# Mutating an antibody against thioredoxin

A glutamate on a surface helix, set among aromatic and aliphatic side chains, marks this site on thioredoxin from Eubacteriales. The binder is an antibody Fv, made of a heavy-chain and a light-chain variable domain.

Target sequence: MKISVTAKNYPQEVLHSEISVLVEFFAAWCAKCAMMESVVDELSEGYDGKVKICQIDIDKNKALAAEFGVGIVPTFVLFKKGKPVSAAGGILSRKVLEDMIKE

Starting antibody: VH: EVQLVESGGGLVQPGGSLRLSCAASGFNISSFYMNWVRQAPGKGLEWVGQIRSWYRGGTTHYAESVKGRFTISRDDSKNSLYLQMNSLKTEDTAVYYCARQQGEFGGFDYWGQGTTVTVSS VL: DIVMTQTPLSLSVTPGQPASISCKSSQSLLNIFGKTSLNWVLQKPGQSPQRLIYEVSTRASGVPDRFSGSGSGTDFTLKISRVEAEDVGVYYCMQSLDLTTFGQGTKLEIK

Co-folded model of the target and the binder:
């Protein structure tokens, strides 16, 4: 299940998560983000309970996006124990995202 | 307008203690990485340590030369950064700057004017 | 610790002439976001340090376009296409990949 993250819930959902968190940084105007929607939905269902899938709107959360150096959308960042450990941007295949998750 | 102002420098004997302050305005200090950098007379810049943003749990990190003697903290209600310096040595004589950093890999985009610490017998 | 080595340590330049400063890191500065965490800082006489360039080649706000940065891997260069009197000061390279380390500084003077 996808979780919308803001500054309010970032500590519980990302910083203090007991499982890995894959975060998508996106924007409402982003066509490439829309193209990724079905892949992200499939991952959220397939990895339910194993990896937390979170989405952060960069226009509504500018400080949070800037903290992690997000320069393009979509950008996917894998977090482990609150630490960003890998990142990739743009249109990504399901396999690339799964390889990130399995790291 | 982003502004950083250091204070608390002075003359202190070896083995003494001193607390430096850096008052921030124009931004929330807890949303940035904040750094202390020093410059001994006639020498280059030396990183002293940092406190990370609340997004990274506000953890602190130190240069080996000051580890165990210096402590960085911040007070969000006063929007201020502190450097507690204990067991001071003559090698700690320097101008101390605070500097703002956006995220773990960013450069230092704003610097204060510095405050002078002199450690001598 | 990542070691940053600058050359030359001192540079004396006739106004209007180019200047070039080299910086070498002991390891790659490429971060997990695919960006290189190499910065240039200028300290003018009697002033605090100020950011000049970040991410190898991006000029900070208000920095004239006669300043340019380049490089990759472990080798980086700051160039000033036409040195002016106001460019006098000490130039530091600075890595921000793993905490922070400064180079020794390069003092630029007008002759």
């Amino acid at each position: 299940m996808k979780i919308s993250v803001t500054a309010k819930n970032y500590p519980q959902e990302v910083l203090h998560s007991e499982i890995s968190v894959l975060v998508e940084f996106f924007a409402a105007w982003c066509a490439k983000c829309a193209m990724m929607e079905s892949v992200v939905d499939e991952l959220s269902e397939g990895y339910d309970g194993k990896v937390k899938i979170c989405q952060i709107d960069i226009d509504k959360n500018k400080a949070l996006a800037a903290e992690f150096g997000v320069g393009i959308v979509p950008t996917f960042v894998l977090f482990k124990k609150g630490k960003p450990v890998s990142a990739a941007g743009g249109i990504l295949s399901r396999k690339v995202l799964e390889d990130m998750i399995k790291e | 307008e982003v502004q950083l102002v250091e204070s608390g420098g002075g003359l202190v004997q070896p083995g003494g203690s001193l607390r430096l302050s850096c008052a921030a305005s124009g931004f929330n200090i807890s949303s940035f990485y904040m750094n202390w950098v020093r410059q001994a007379p006639g020498k280059g810049l030396e990183w002293v340590g940092q406190i990370r943003s609340w997004y990274r749990g506000g953890t602190t990190h130190y240069a080996e030369s000051v580890k165990g003697r210096f402590t960085i903290s911040r007070d969000d209600s006063k929007n201020s950064l502190y450097l507690q310096m204990n067991s001071l040595k003559t090698e700690d004589t320097a101008v101390y700057y605070c500097a703002r950093q956006q995220g773990e890999f960013g450069g230092f985009d704003y610097w204060g004017q510095g405050t002078t610490v002199t450690v001598s017998s | 610790d990542i070691v940053m080595t600058q050359t030359p340590l001192s540079l004396s330049v006739t106004p209007g002439q180019p200047a070039s400063i080299s910086c070498k890191s002991s390891q790659s500065l490429l971060n997990i976001f695919g960006k290189t965490s190499l910065n240039w800082v200028l300290q003018k006489p009697g002033q605090s340090p100020q950011r000049l360039i970040y991410e190898v080649s991006t000029r900070a706000s208000g920095v004239p376009d006669r300043f340019s940065g380049s490089g990759s891997g472990t080798d980086f260069t700051l160039k000033i296409s036409r040195v002016e009197a106001e460019d006098v000061g000490v130039y530091y390279c600075m890595q921000s990949l793993d905490l922070t380390t400064f180079g020794q500084g390069t003092k630029l003077e007008i002759k």

All structures, and every rise or fall in binding, come from computation and have not been checked by experiment. Residues are numbered sequentially along each chain, not by an antibody numbering scheme.

In the starting model, heavy-chain Tyr33 and Ser53 hydrogen-bond to that glutamate, target Glu67. Heavy-chain Trp54 and Tyr55 lie against target Tyr10, while light-chain Ile32 and Phe33 cover the target strand from Pro84 to Ala87. Each step mutates the current lead, the best design so far, and is judged against it.

Step 1. Heavy-chain Gly103Arg puts a long, charged side chain in CDR-H3, where glycine only grazes target Glu67. Computed binding goes down sharply, and no reliable binding pose emerges. Although arginine could in principle pair with the glutamate, there may be too little room for it here.

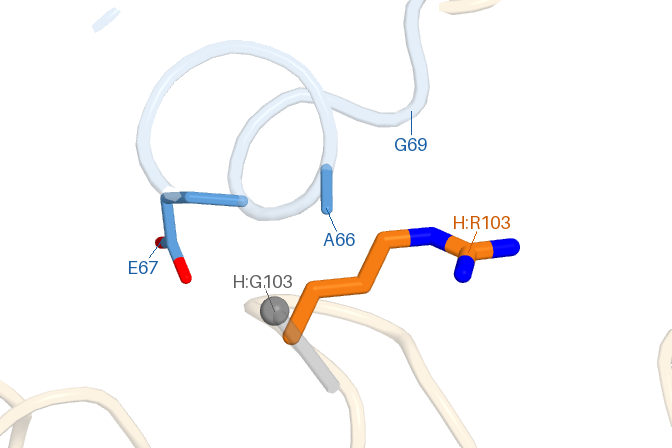
Heavy-chain Gly103Arg near target Ala66, Glu67 and Gly69, with the old side chain gray, the new one orange and target residues blue. In every panel, a dashed line is a polar contact in that particular model; the text counts only contacts that most of the models share.

Step 2. Heavy-chain Arg56His/Gly57Tyr changes neighbors in CDR-H2. The arginine skims target Leu15, Glu67, Phe68 and Gly82 to Pro84, and the glycine just reaches Leu15. The pair comes out far behind in the prediction. With the complex uncertain, neither new ring can be singled out as the cause.

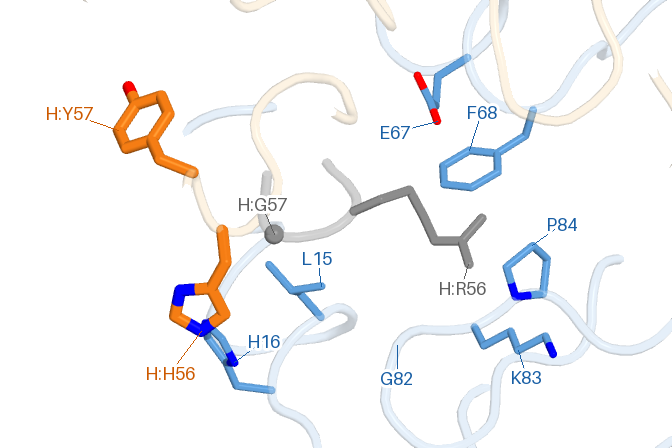
Heavy-chain Arg56His/Gly57Tyr, overlaid on the earlier pose, near target Leu15, His16, Glu67 and Pro84.

Step 3. Heavy-chain Gly57Arg is combined with light-chain Ile32Thr. The glycine sits at the edge of target Leu15, and the CDR-L1 isoleucine rests on target Pro84, Val85 and Ser86. Computed binding falls steeply, leaving no dependable pose. Crowding by arginine or reduced nonpolar cover on the strand could each be responsible.

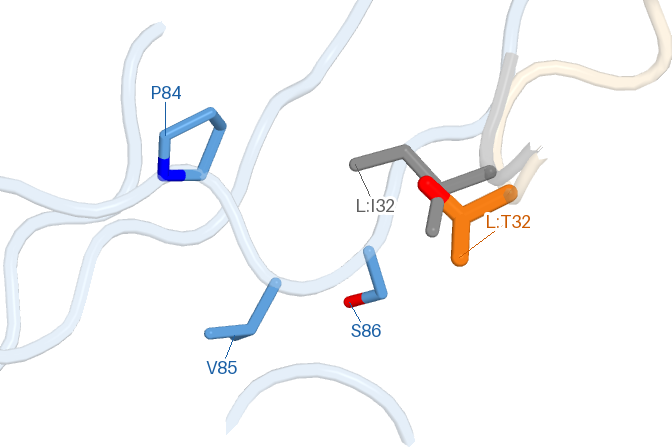
Light-chain Ile32Thr, overlaid on the earlier pose, beside target Pro84, Val85 and Ser86.

Step 4. Light-chain Phe33Glu replaces the CDR-L1 ring that lies against target Phe68 and Ala87. The prediction puts this variant far behind and cannot place it with confidence. A carboxylate is costly to strip of water, and this nonpolar patch probably offers nothing in return.

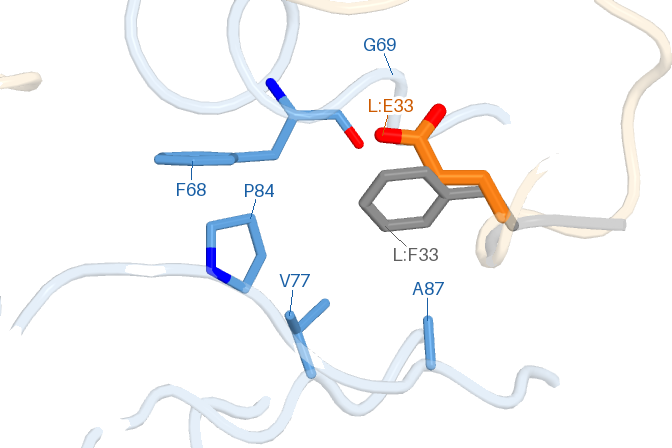
Light-chain Phe33Glu, overlaid on the earlier pose, among target Phe68, Val77, Pro84 and Ala87.

Step 5. Heavy-chain Arg56Gln removes the charge from a residue in loose contact with target Leu15, Glu67, Phe68 and Gly82 to Pro84. Computed binding is about unchanged, so the starting antibody remains the current lead. Glutamine brushes the same residues plus target Tyr10 and Phe79, while heavy-chain Tyr33 loses its hydrogen bond to Glu67. In this background the charge appears dispensable.

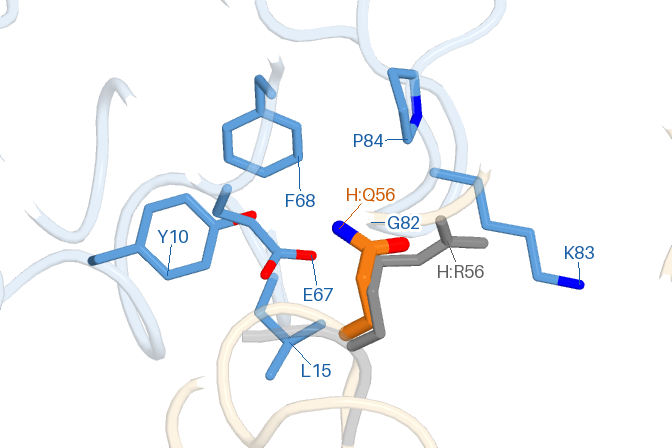
Heavy-chain Arg56Gln among target Tyr10, Leu15, Glu67, Phe68 and Pro84.

Step 6. Heavy-chain Ser53Lys lengthens a CDR-H2 residue that hydrogen-bonds to target Glu67. There is a large drop in computed binding, with no trustworthy pose. Lysine likely overshoots a partner that serine reaches at close range, so an opposite charge alone is not enough.

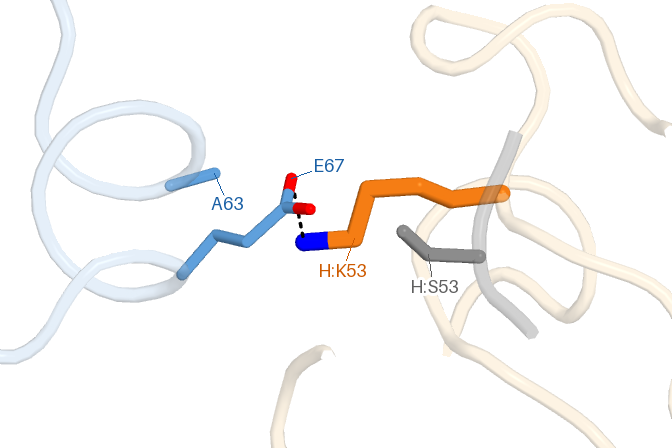
Heavy-chain Ser53Lys beside target Ala63 and Glu67.

Step 7. Heavy-chain Glu104Tyr exchanges a CDR-H3 acid, in marginal contact with target Glu67, for an aromatic ring. It comes out far behind in the prediction, and its placement is unresolved. Removing an acid near another acid might seem helpful, but the glutamate may support the loop's shape, or the ring may not fit.

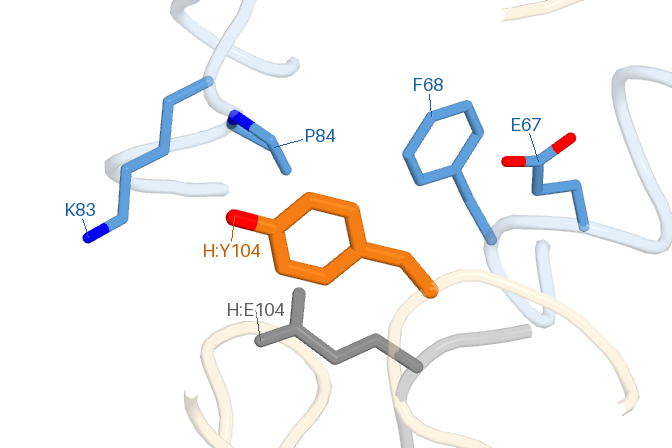
Heavy-chain Glu104Tyr near target Glu67, Phe68, Lys83 and Pro84.

Step 8. Heavy-chain Tyr55Phe takes the hydroxyl off a CDR-H2 residue that nestles among target Tyr10, Ala63, Leu64 and Glu67 and makes a backbone hydrogen bond to Tyr10. Computed binding goes up greatly, and this becomes the current lead. Phenylalanine keeps all those contacts, so they do not explain the gain. One plausible reason is that a largely nonpolar hollow no longer has to bury a hydroxyl.

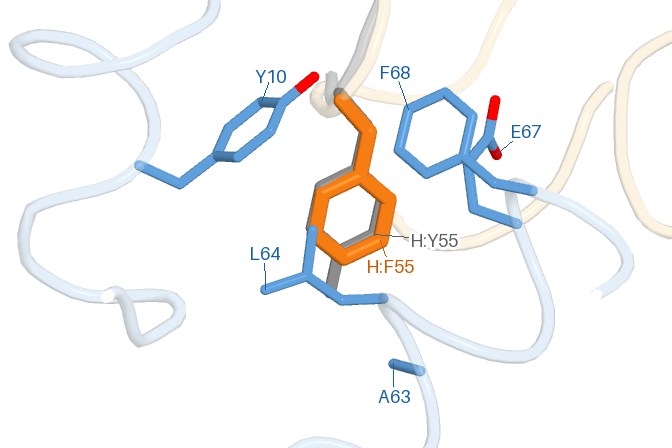
Heavy-chain Tyr55Phe among target Tyr10, Ala63, Leu64, Glu67 and Phe68.

Step 9. Heavy-chain Trp54Lys/Arg56Gln alters both sides of the new phenylalanine. In the current lead, the tryptophan covers target Ala7, Tyr10 and Pro11, and the arginine leans on target Pro84. The variant falls far behind in the prediction, without a credible pose. Lysine may suit the nonpolar surface poorly, though glutamine need not be as harmless here as in step 5.

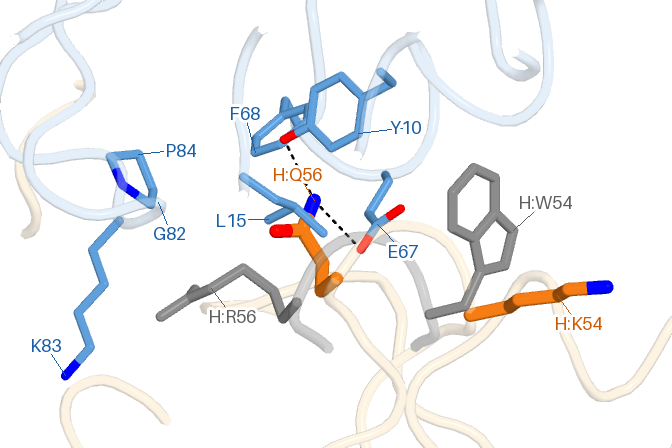
Heavy-chain Trp54Lys/Arg56Gln near target Tyr10, Leu15, Glu67 and Pro84.

Step 10. Heavy-chain Glu104Ile puts a branched hydrocarbon where glutamate lightly meets target Glu67 and Pro84. Computed binding goes down. Isoleucine presses against Pro84 and forms a backbone-to-backbone hydrogen bond with Glu67, and light-chain Phe33 gains target Val77, but heavy-chain Gln102 loses its packing with target Ala66. Together with step 7, this suggests that the glutamate helps position CDR-H3.

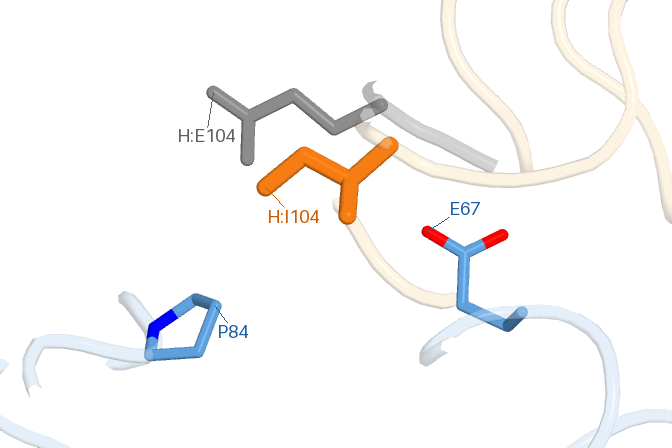
Heavy-chain Glu104Ile beside target Glu67 and Pro84.

Step 11. Heavy-chain Tyr33His comes with light-chain Ile32Phe. The CDR-H1 tyrosine lies against target Glu67 and hydrogen-bonds to it, while the isoleucine covers target Pro84 to Ser86. The combination comes out behind in the prediction. Both new residues retain those contacts, and heavy-chain Arg56 adds a salt bridge to Glu67 and packing against target Phe68. The contacts leave the loss unexplained.

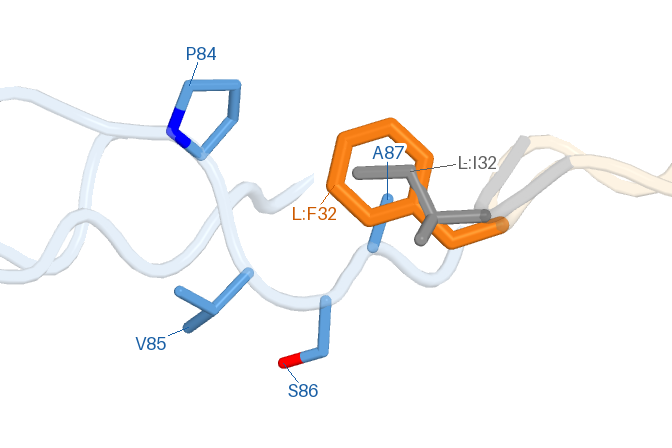
Light-chain Ile32Phe along target Pro84, Val85, Ser86 and Ala87.

Step 12. Heavy-chain Gly57Met adds a flexible side chain at a position that scarcely reaches target Leu15. Computed binding declines, although methionine now settles against target Leu15 and His16. Glycine may allow a CDR-H2 backbone shape that other residues strain, which would also fit steps 2 and 3.

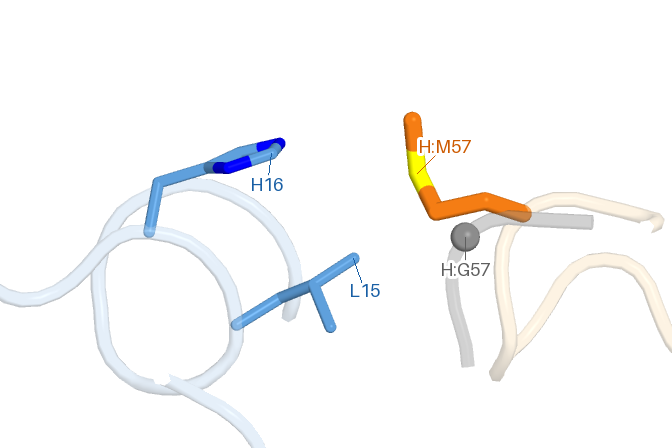
Heavy-chain Gly57Met beside target Leu15 and His16.

Step 13. Heavy-chain Ser53Tyr swaps the serine bonded to target Glu67 for a much larger hydroxyl-bearing residue. The prediction leaves it far behind, with no convincing complex. As with lysine, size is the likely problem in a space that serine already bridges.

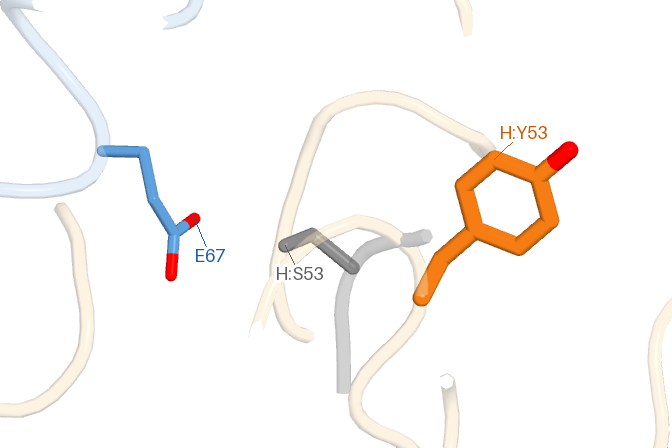
Heavy-chain Ser53Tyr, overlaid on the earlier pose, beside target Glu67.

Step 14. Heavy-chain Trp54Ile shrinks the side chain lying over target Ala7, Tyr10 and Pro11 while keeping it nonpolar. It comes out ahead in the prediction and joins Tyr55Phe in the current lead. Isoleucine only grazes target Leu15, and heavy-chain Phe55 loses its backbone hydrogen bond to Tyr10. These contacts do not account for a gain, but less bulk may let the antibody seat better elsewhere.

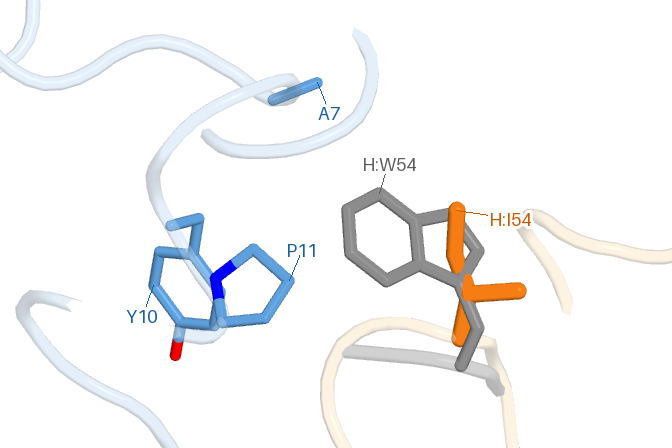
Heavy-chain Trp54Ile near target Ala7, Tyr10 and Pro11.

Step 15. Heavy-chain Ser31Asn/Gly103Asn places amides in CDR-H1 and CDR-H3. The serine has only faint contact with target Ala63 and Glu67, and the glycine with Glu67. Computed binding goes up, and both mutations enter the current lead. Asn31 rests against Ala63, while Asn103 lies against Glu67 and hydrogen-bonds to the backbone of target Ala66. Heavy-chain Gln102 gives up the bond it had to that backbone in the previous lead. A short amide may fit at position 103 where arginine did not, but the gain cannot be assigned to either mutation alone.

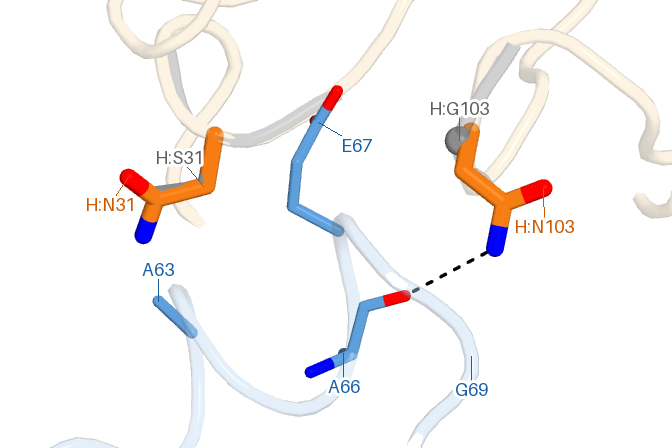
Heavy-chain Ser31Asn/Gly103Asn near target Ala63, Ala66, Glu67 and Gly69.

Step 16. Heavy-chain Arg56Phe is paired with light-chain Phe33Val. The arginine skirts target Leu15, Glu67 and Gly82 to Pro84, and the light-chain ring meets target Phe68 and Ala87. Computed binding drops heavily, and the pose is uncertain. Valine may be too short to cover that patch, though losing the arginine could matter as much.

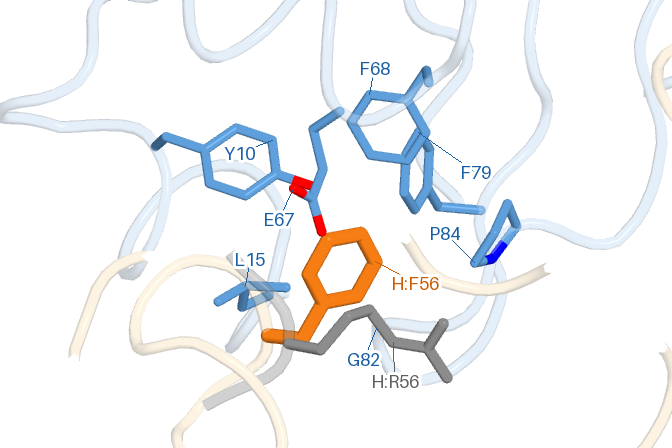
Heavy-chain Arg56Phe among target Tyr10, Leu15, Phe68, Phe79 and Pro84.

Step 17. Heavy-chain Arg56Gln is made alone in the current lead, where arginine lightly contacts target Leu15, Glu67 and Gly82 to Pro84. It comes out far behind in the prediction, with no reliable pose. The same mutation was neutral in step 5, so the intervening changes seem to have made the arginine important, in a way its sparse contacts do not reveal.

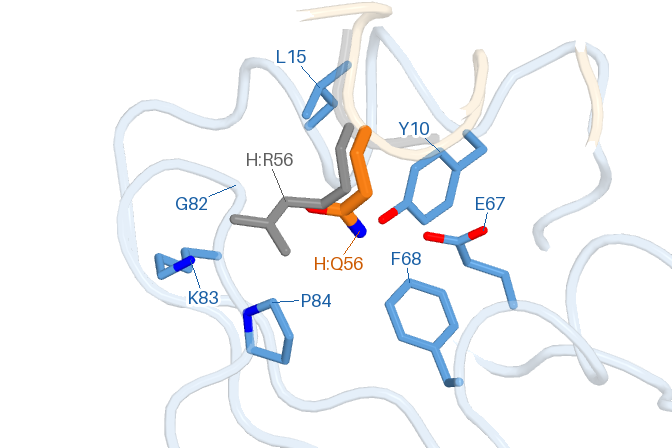
Heavy-chain Arg56Gln near target Leu15, Glu67, Gly82, Lys83 and Pro84.

Step 18. Heavy-chain Phe55Ser/Gln102Phe removes the ring set among target Tyr10, Ala63, Leu64 and Glu67, and adds one in CDR-H3 where glutamine meets target Ala66. Computed binding goes down by a wide margin, and the antibody cannot be placed confidently. Emptying the hollow is a likely cause, but crowding at position 102 cannot be excluded.

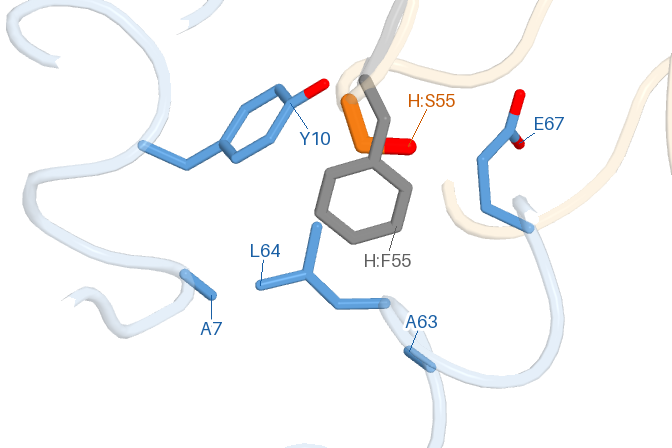
Heavy-chain Phe55Ser, overlaid on the earlier pose, among target Tyr10, Ala63, Leu64 and Glu67.

The best design overall is the lead from step 15, with heavy-chain Ser31Asn/Trp54Ile/Tyr55Phe/Gly103Asn and an unchanged light chain. It comes out far ahead of the starting antibody in the prediction, and its interface is modelled with confidence.

Final antibody: VH: EVQLVESGGGLVQPGGSLRLSCAASGFNISNFYMNWVRQAPGKGLEWVGQIRSIFRGGTTHYAESVKGRFTISRDDSKNSLYLQMNSLKTEDTAVYYCARQQNEFGGFDYWGQGTTVTVSS VL: DIVMTQTPLSLSVTPGQPASISCKSSQSLLNIFGKTSLNWVLQKPGQSPQRLIYEVSTRASGVPDRFSGSGSGTDFTLKISRVEAEDVGVYYCMQSLDLTTFGQGTKLEIK

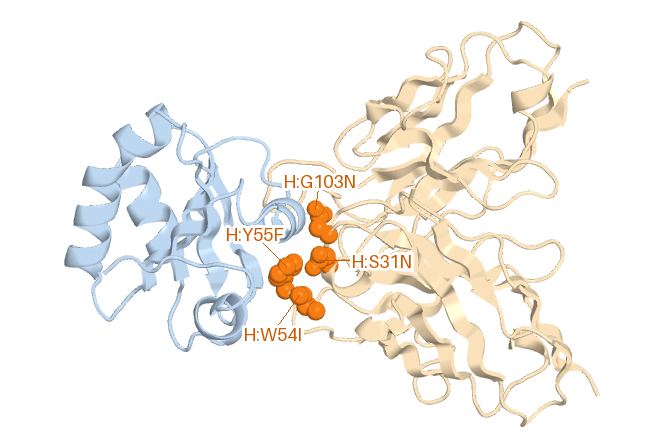
The whole final complex, with the target pale blue, the antibody pale orange and side chains that differ from the start as orange spheres.

The predictions favor neutral polar groups around target Glu67: heavy-chain Tyr33 and a small Ser53 bonding to it, and Asn103 alongside, reaching the Ala66 backbone. Heavy-chain Asn31 and Gln102 cover target Ala63 and Ala66, with the asparagines supported only as a pair. The clearest gain comes from a hydroxyl-free ring at heavy-chain position 55, between target Tyr10 and Leu64, and isoleucine is preferred to tryptophan next door. Nonpolar light-chain Ile32 and Phe33 complete the interface over target Phe68 and Pro84 to Ala87.

The predictions disfavor large residues at heavy-chain positions 53 and 57, arginine at 103, hydrophobic replacements for heavy-chain Glu104, and an acid at light-chain position 33. They also favor keeping heavy-chain Arg56 once the other mutations are in place, however light its contacts look.